Client: The target is a winged helix-turn-helix domain-containing protein from unclassified Actinocorallia, with this sequence: MSSPERINRTSRVPPYLQLADVLRERIDALMDGELLPSISRLMAEFNVGRGVVRNALAELERDGLVVVEAGVGAFRRPRPPQAAIPAAPGDTVSTRPPTATERRYYDLPPSVSMLVLRRAGQKEDEAYPGDRTVIRITDSPG
The starting binder is a nanobody, numbered sequentially along the chain: QVQLQESGGGLVQPGGSLRLSCAASGTGASLDAMGWYRQAPGKERELVASIFSGDLILYAESVEGRFTISRDNVKNTLYLQMNSLKPEDTAMYYCRDFIRKSWGQGTQVTVSS

Computed backbone of the complex, before any changes:
Amino acid sequence: MSSPERINRTSRVPPYLQLADVLRERIDALMDGELLPSISRLMAEFNVGRGVVRNALAELERDGLVVVEAGVGAFRRPRPPQAAIPAAPGDTVSTRPPTATERRYYDLPPSVSMLVLRRAGQKEDEAYPGDRTVIRITDSPG
Amino acid sequence: QVQLQESGGGLVQPGGSLRLSCAASGTGASLDAMGWYRQAPGKERELVASIFSGDLILYAESVEGRFTISRDNVKNTLYLQMNSLKPEDTAMYYCRDFIRKSWGQGTQVTVSS
Repeated sequence: MSSPERINRTSRVPPYLQLADVLRERIDALMDGELLPSISRLMAEFNVGRGVVRNALAELERDGLVVVEAGVGAFRRPRPPQAAIPAAPGDTVSTRPPTATERRYYDLPPSVSMLVLRRAGQKEDEAYPGDRTVIRITDSPG
Repeated sequence: QVQLQESGGGLVQPGGSLRLSCAASGTGASLDAMGWYRQAPGKERELVASIFSGDLILYAESVEGRFTISRDNVKNTLYLQMNSLKPEDTAMYYCRDFIRKSWGQGTQVTVSS
């Protein structure tokens, strides 16, 4: 077990962001829908105040990693199904903020960007949600 | 946009049964993390049952053993089977999508002698 349970109070990084980073690693290991420890248990484990825990959870919710629901607690947000989009050498990939329409259409968490694929020789861009898209580079795009 | 539409409420005698349905529709609809809440007159809305990925299910103590939450991912429909109904179960029942933060409009359940 790495020892990330200590919050470094001399760091320029606010405690709630440090806690959020520690919790990301644990969340990666959780099953979809699995509950995180209670706020009180996290306070005790990391020796931090309630506000620090709440702010850390808010960051994780903005990132689309957890959902905080009154009466339930905080749980691992179910991962959306992943889609693989083929690309070839010479294509380009970039990112941009989603439009309001895209955000509603895909139900995107606030911090998620669009992946923009420009295929070599084509005028139009393809845009895909960044939290559920893998761009797979192949030699024979088909 | 995901829309939730409840149905199946009604008037029933104590000891009776009802099955509530919540149809989820619209782009991106899924039943990954869902719940039923209820609100009785003069009271705050309360969680009744929840269901998560991997079929993790949680019930309020007041309904455990009498209510059963389930889902049909093919029909995109959430269910609440309510048995052994009591007058205390009288409330407006709401479907909740925990991820999309969406509510249905509610369906009334009335249990009266």
Where does it sit, and how far can we trust the picture?

Consultant: The site combines strand residues Val67, Val68, Glu69, Val72 and Phe75 with Glu61 on a helix and loop residues Met31 to Leu35, Gly71 and Pro78. It is a greasy patch with acidic residues around it. In the starting model, the binder's Phe52 and Phe98 pack on the greasy part, while its Arg96 and Lys101 pair with target Glu69. Binder Arg100 reaches further out, to target Asp107. The structures are models, and whether a mutation helps, hurts or leaves binding unchanged is computed, not measured.

Client: Start with S53R in CDR2. Ser53 packs on target Asp32 and Pro78. What does arginine do there?

Consultant: The mutation is predicted to be severely damaging, so the starting design remains the current lead. The model gives Arg53 no reliable placement, so no new contacts can be read. Arginine is probably too large for a spot that serine fills.

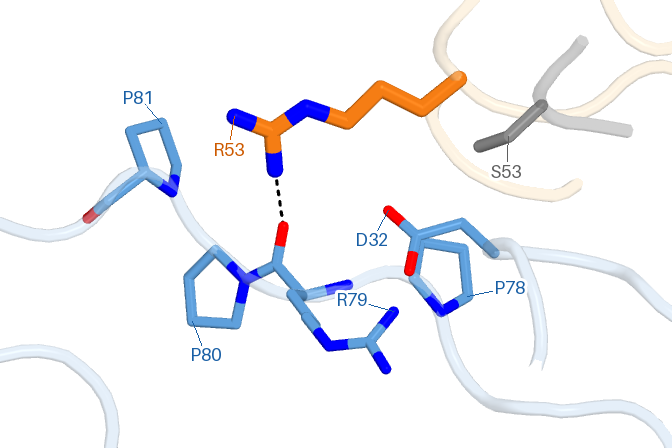
S53R beside target residues Asp32, Pro78, Arg79, Pro80 and Pro81, with the old side chain gray, the new one orange and the target blue. The close-ups each come from a single predicted structure, whose polar contacts are dashed; the text goes by what most predictions agree on, which may be fewer bonds.

Client: And S53T, at the same position, against the same two target residues?

Consultant: This one is predicted to be tolerated, with no real change, and the current lead stays. Thr53 keeps its packing on target Asp32 but not on Pro78, while binder Gln1 newly touches target Arg104. Threonine is only slightly larger than serine, which may be why it is accepted.

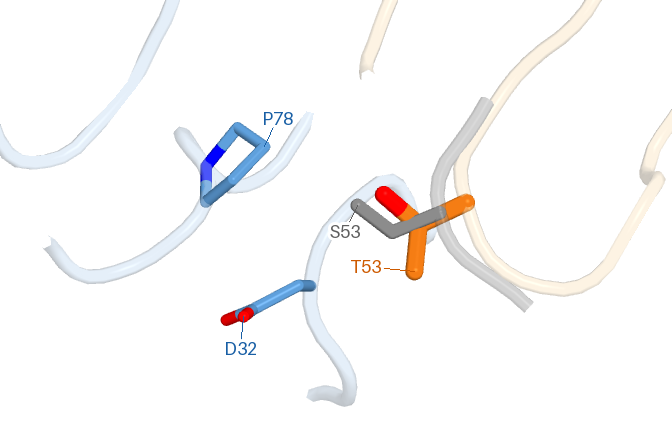
S53T beside target residues Asp32 and Pro78.

Client: Next is a double mutant, I57K/L58Y. Ile57 has no steady contact with the target, and Leu58 only grazes target Leu35.

Consultant: Together the mutations are predicted to be damaging, and the current lead is unchanged. Lys57 still finds no steady partner. Tyr58 lightly touches target Gly33 and Leu35, and binder Ala33 gains packing on Pro78. These contacts don't explain the loss, and the pair can't be separated.

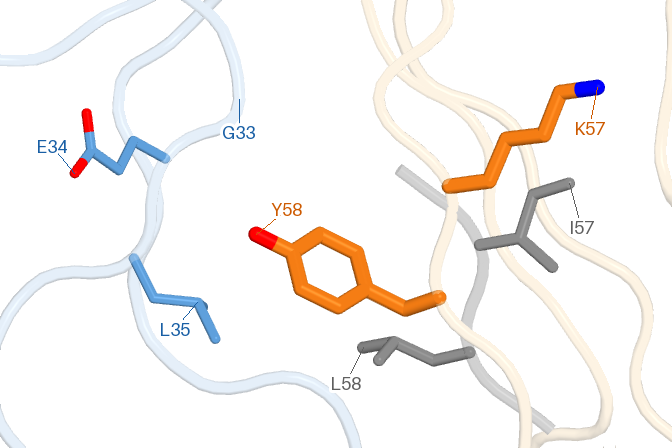
I57K/L58Y beside target residues Gly33, Glu34 and Leu35.

Client: What about T27I in CDR1, where Thr27 packs on target Tyr105?

Consultant: Binding is predicted to hold about level, so the mutation counts as tolerated but isn't carried forward. Ile27 packs on the same tyrosine. Threonine's polar group is probably not essential here.

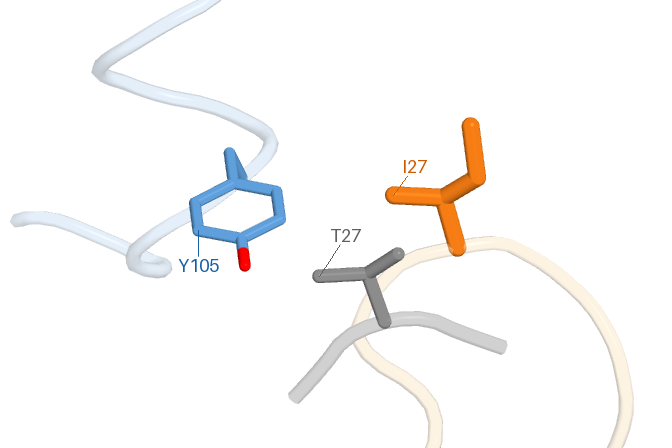
T27I beside target residue Tyr105.

Client: Now L58N alone. Leu58 still only brushes target Leu35 in the current lead.

Consultant: L58N is predicted to be advantageous and becomes part of the current lead. Asn58 makes no steady contact itself. Elsewhere, binder Ala33 gains packing on target Pro78 and Leu56 on Gly33, while Ile99 loses Pro78. The contacts explain little; perhaps a polar side chain simply suits a position with so little greasy contact.

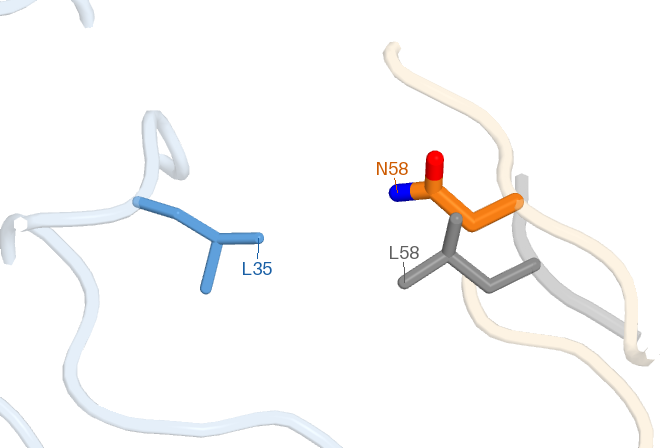
L58N beside target residue Leu35.

Client: On that new lead, consider S53H/R96N. Ser53 lightly touches target Asp32 and Pro78; Arg96 packs on target Glu69 and forms a salt bridge with it.

Consultant: The double mutant is predicted to be severely damaging, and the current lead stands. Neither new side chain has a trustworthy position. Asparagine has no charge with which to replace the salt bridge, but this result alone can't divide the blame.

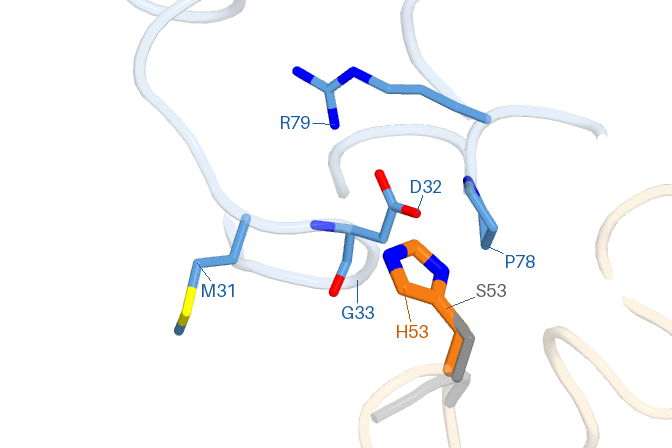
S53H, laid onto the earlier design's pose, beside target residues Met31, Asp32, Gly33, Pro78 and Arg79.

Client: Then R100Y in CDR3. Arg100 packs on target Asp107 and forms a salt bridge with it.

Consultant: Here too the prediction is severely damaging, leaving the current lead in place. Tyr100 still packs on Asp107, and binder Ile99 regains contact with Pro78, yet the salt bridge is gone. Losing the positive charge is the likely reason.

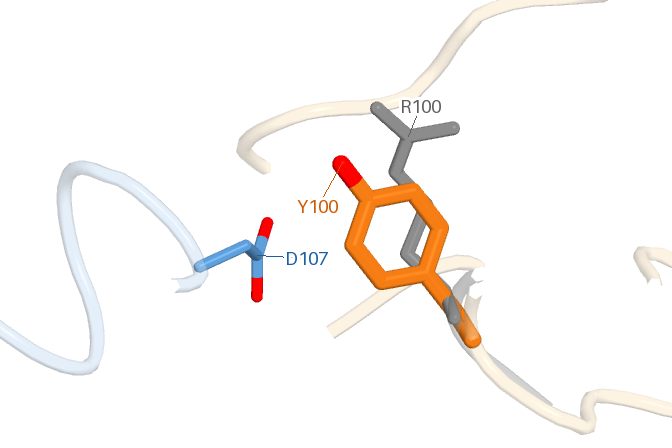
R100Y beside target residue Asp107.

Client: Does R100L fare differently, given the same salt bridge to lose?

Consultant: It is predicted to be damaging, though less so than tyrosine, and it is not kept. Leu100 packs on target Asp107 but can't pair with its charge. That again suggests the arginine's charge matters.

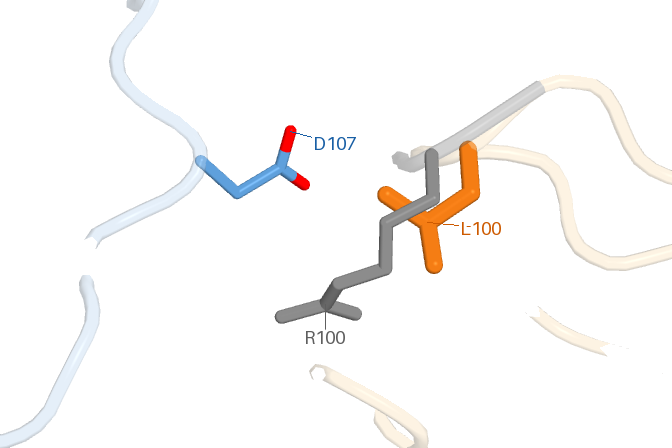
R100L beside target residue Asp107.

Client: Turn to L56T in CDR2. Leu56 packs on target Gly33.

Consultant: The change is predicted to be tolerated, with binding about the same, so the current lead keeps Leu56. Thr56 makes only faint contact with target Asp32 and Gly33. Apparently little depends on a greasy side chain here.

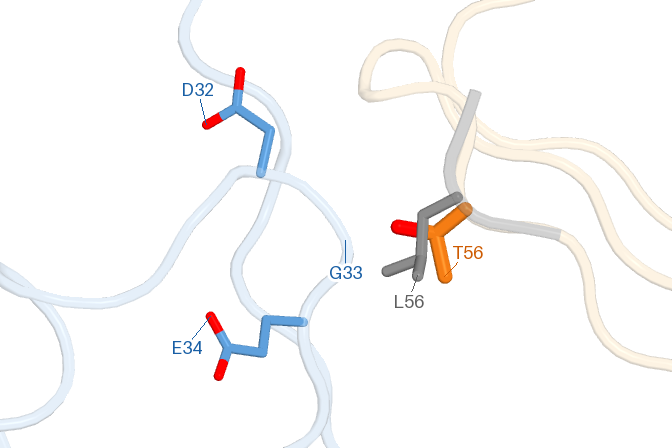
L56T beside target residues Asp32, Gly33 and Glu34.

Client: Another double mutant: D32R/F98Y. The binder's Asp32 packs on target Pro78, and its Phe98 packs on target Glu69, Val72 and Phe75.

Consultant: The pair is predicted to be severely damaging, and the current lead is retained. Both replacements lack a dependable modelled position. Tyrosine would bring a polar group to a largely greasy contact, which may hurt, but the two mutations can't be told apart.

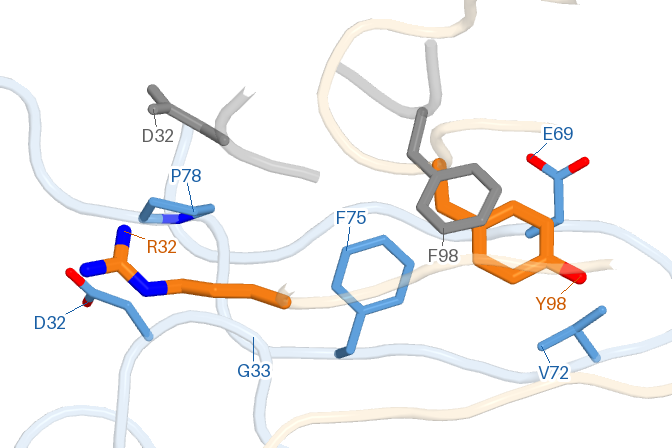
D32R/F98Y beside target residues Asp32, Gly33, Glu69, Val72, Phe75 and Pro78.

Client: How does R96N do by itself, with Arg96 packed on and salt-bridged to target Glu69?

Consultant: On its own, R96N is predicted to be severely damaging, and the current lead doesn't change. Asn96 can't be placed with confidence. Loss of the positive charge facing Glu69 is the likely cause. So R96N is enough to ruin the earlier double mutant, whatever S53H contributes.

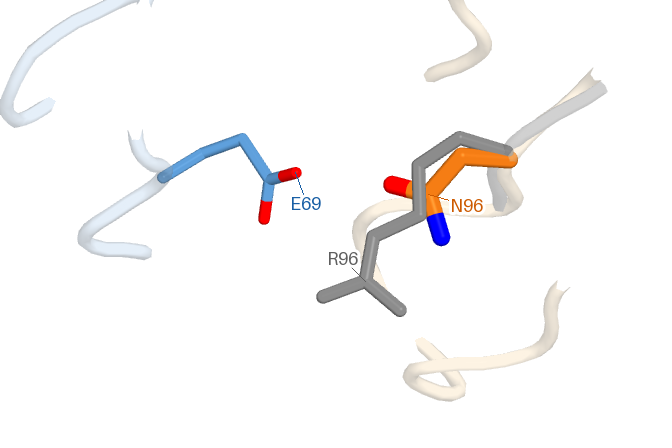
R96N, laid onto the earlier design's pose, beside target residue Glu69.

Client: Back to CDR1 with D32Y. The binder's Asp32 packs on target Pro78.

Consultant: D32Y is predicted to be advantageous and joins the current lead. The pose shifts: Tyr32 packs on target Asp32 and Pro78, Phe52 packs on Leu35 and Val72, and the Ser53 side chain hydrogen-bonds to the backbone of target Asp32. In exchange, Ala33 loses Pro78, and Tyr37 loses its hydrogen bonds to Glu69 and the backbone of Ala70. Tyrosine's larger aromatic surface probably helps it pack here.

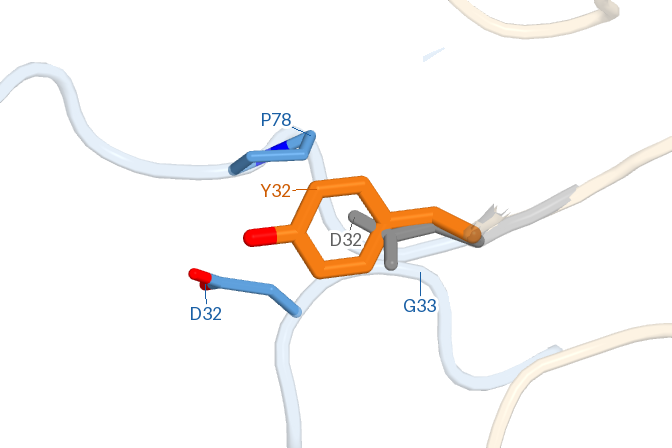
D32Y, with the old binder laid onto the new pose, beside target residues Asp32, Gly33 and Pro78.

Client: From there, L56S/I99V. Leu56 now packs on target Leu35, and Ile99 on target Phe75 and Pro78.

Consultant: Together these mutations are predicted to be advantageous, and both enter the current lead. Ser56 barely meets Leu35, while Val99 keeps both of isoleucine's contacts. A slightly smaller greasy side chain seems sufficient at 99, but the gain can't be assigned to either mutation.

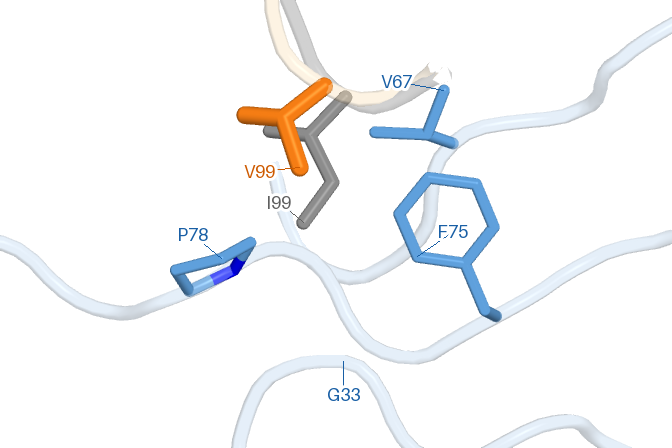
I99V beside target residues Gly33, Val67, Phe75 and Pro78.

Client: What of K101I? Lys101 forms a salt bridge with target Glu69 and hydrogen-bonds to the backbone of Val68.

Consultant: That swap is predicted to be damaging, so Lys101 stays in the current lead. Ile101 makes no steady contact with the target. Being uncharged and nonpolar, it can replace neither interaction, which plausibly accounts for the loss.

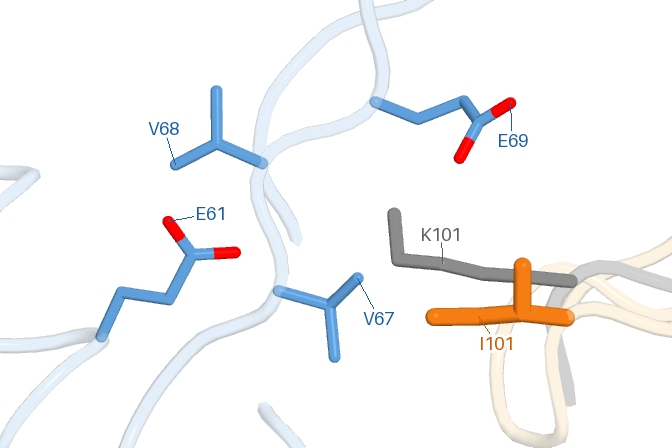
K101I beside target residues Glu61, Val67, Val68 and Glu69.

Client: And Y32R/N58Y? Tyr32 packs on target Asp32, Gly33 and Pro78, while Asn58 grazes Leu35.

Consultant: The combination is predicted to be severely damaging and is dropped. No reliable position emerges for Arg32 or Tyr58. Arginine lacks the aromatic ring that packs at 32, a possible reason, though either mutation could be responsible.

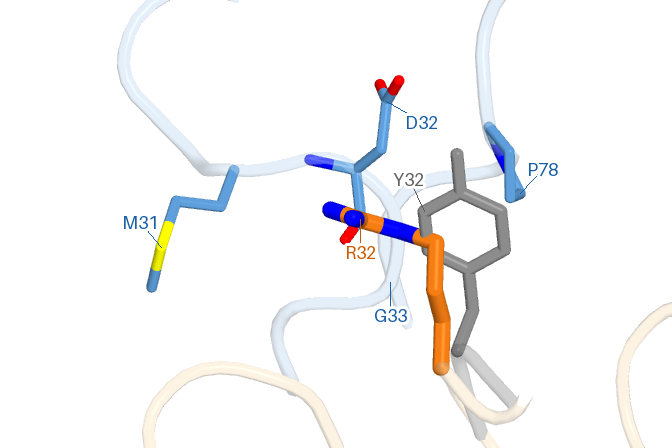
Y32R, laid onto the earlier design's pose, beside target residues Met31, Asp32, Gly33 and Pro78.

Client: Which design is best overall?

Consultant: The best is the current lead carrying L58N, D32Y, L56S and I99V, predicted to be strongly advantageous over the start: QVQLQESGGGLVQPGGSLRLSCAASGTGASLYAMGWYRQAPGKERELVASIFSGDSINYAESVEGRFTISRDNVKNTLYLQMNSLKPEDTAMYYCRDFVRKSWGQGTQVTVSS

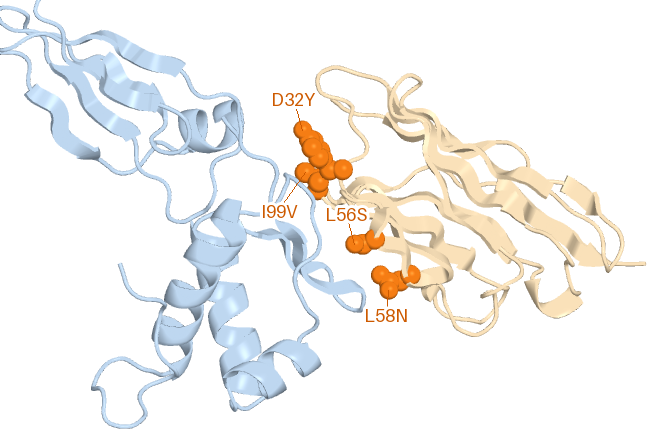
The whole complex, with the target pale blue, the binder pale orange and the side chains that differ from the start as orange spheres.

Client: So what does this target want from a binder?

Consultant: The predictions favor positive charge facing target Glu69. Keep Arg96 and Lys101; losing either charge alone is costly. Arg100 also looks worth keeping, since both uncharged replacements hurt, although its salt bridge to Asp107 is not among the final model's steady contacts.

The greasy patch calls for greasy side chains: Phe52 on Leu35, Val72 and Phe75, Phe98 on Val72 and Phe75, and a compact Val99 on Phe75 and Pro78. Phe52 is never varied, and Phe98 only alongside another mutation, so their importance is inferred from contacts.

Near the target's Asp32 to Pro78 edge, the predictions favor aromatic Tyr32 and a small Ser53, with threonine tolerated there. Avoid arginine at 53. Be wary of histidine at 53 and arginine at 32, which fail only in company. Position 56 is permissive, and 58 favors asparagine over leucine; tyrosine at 58 appears only in losing pairs, so its own effect stays uncertain.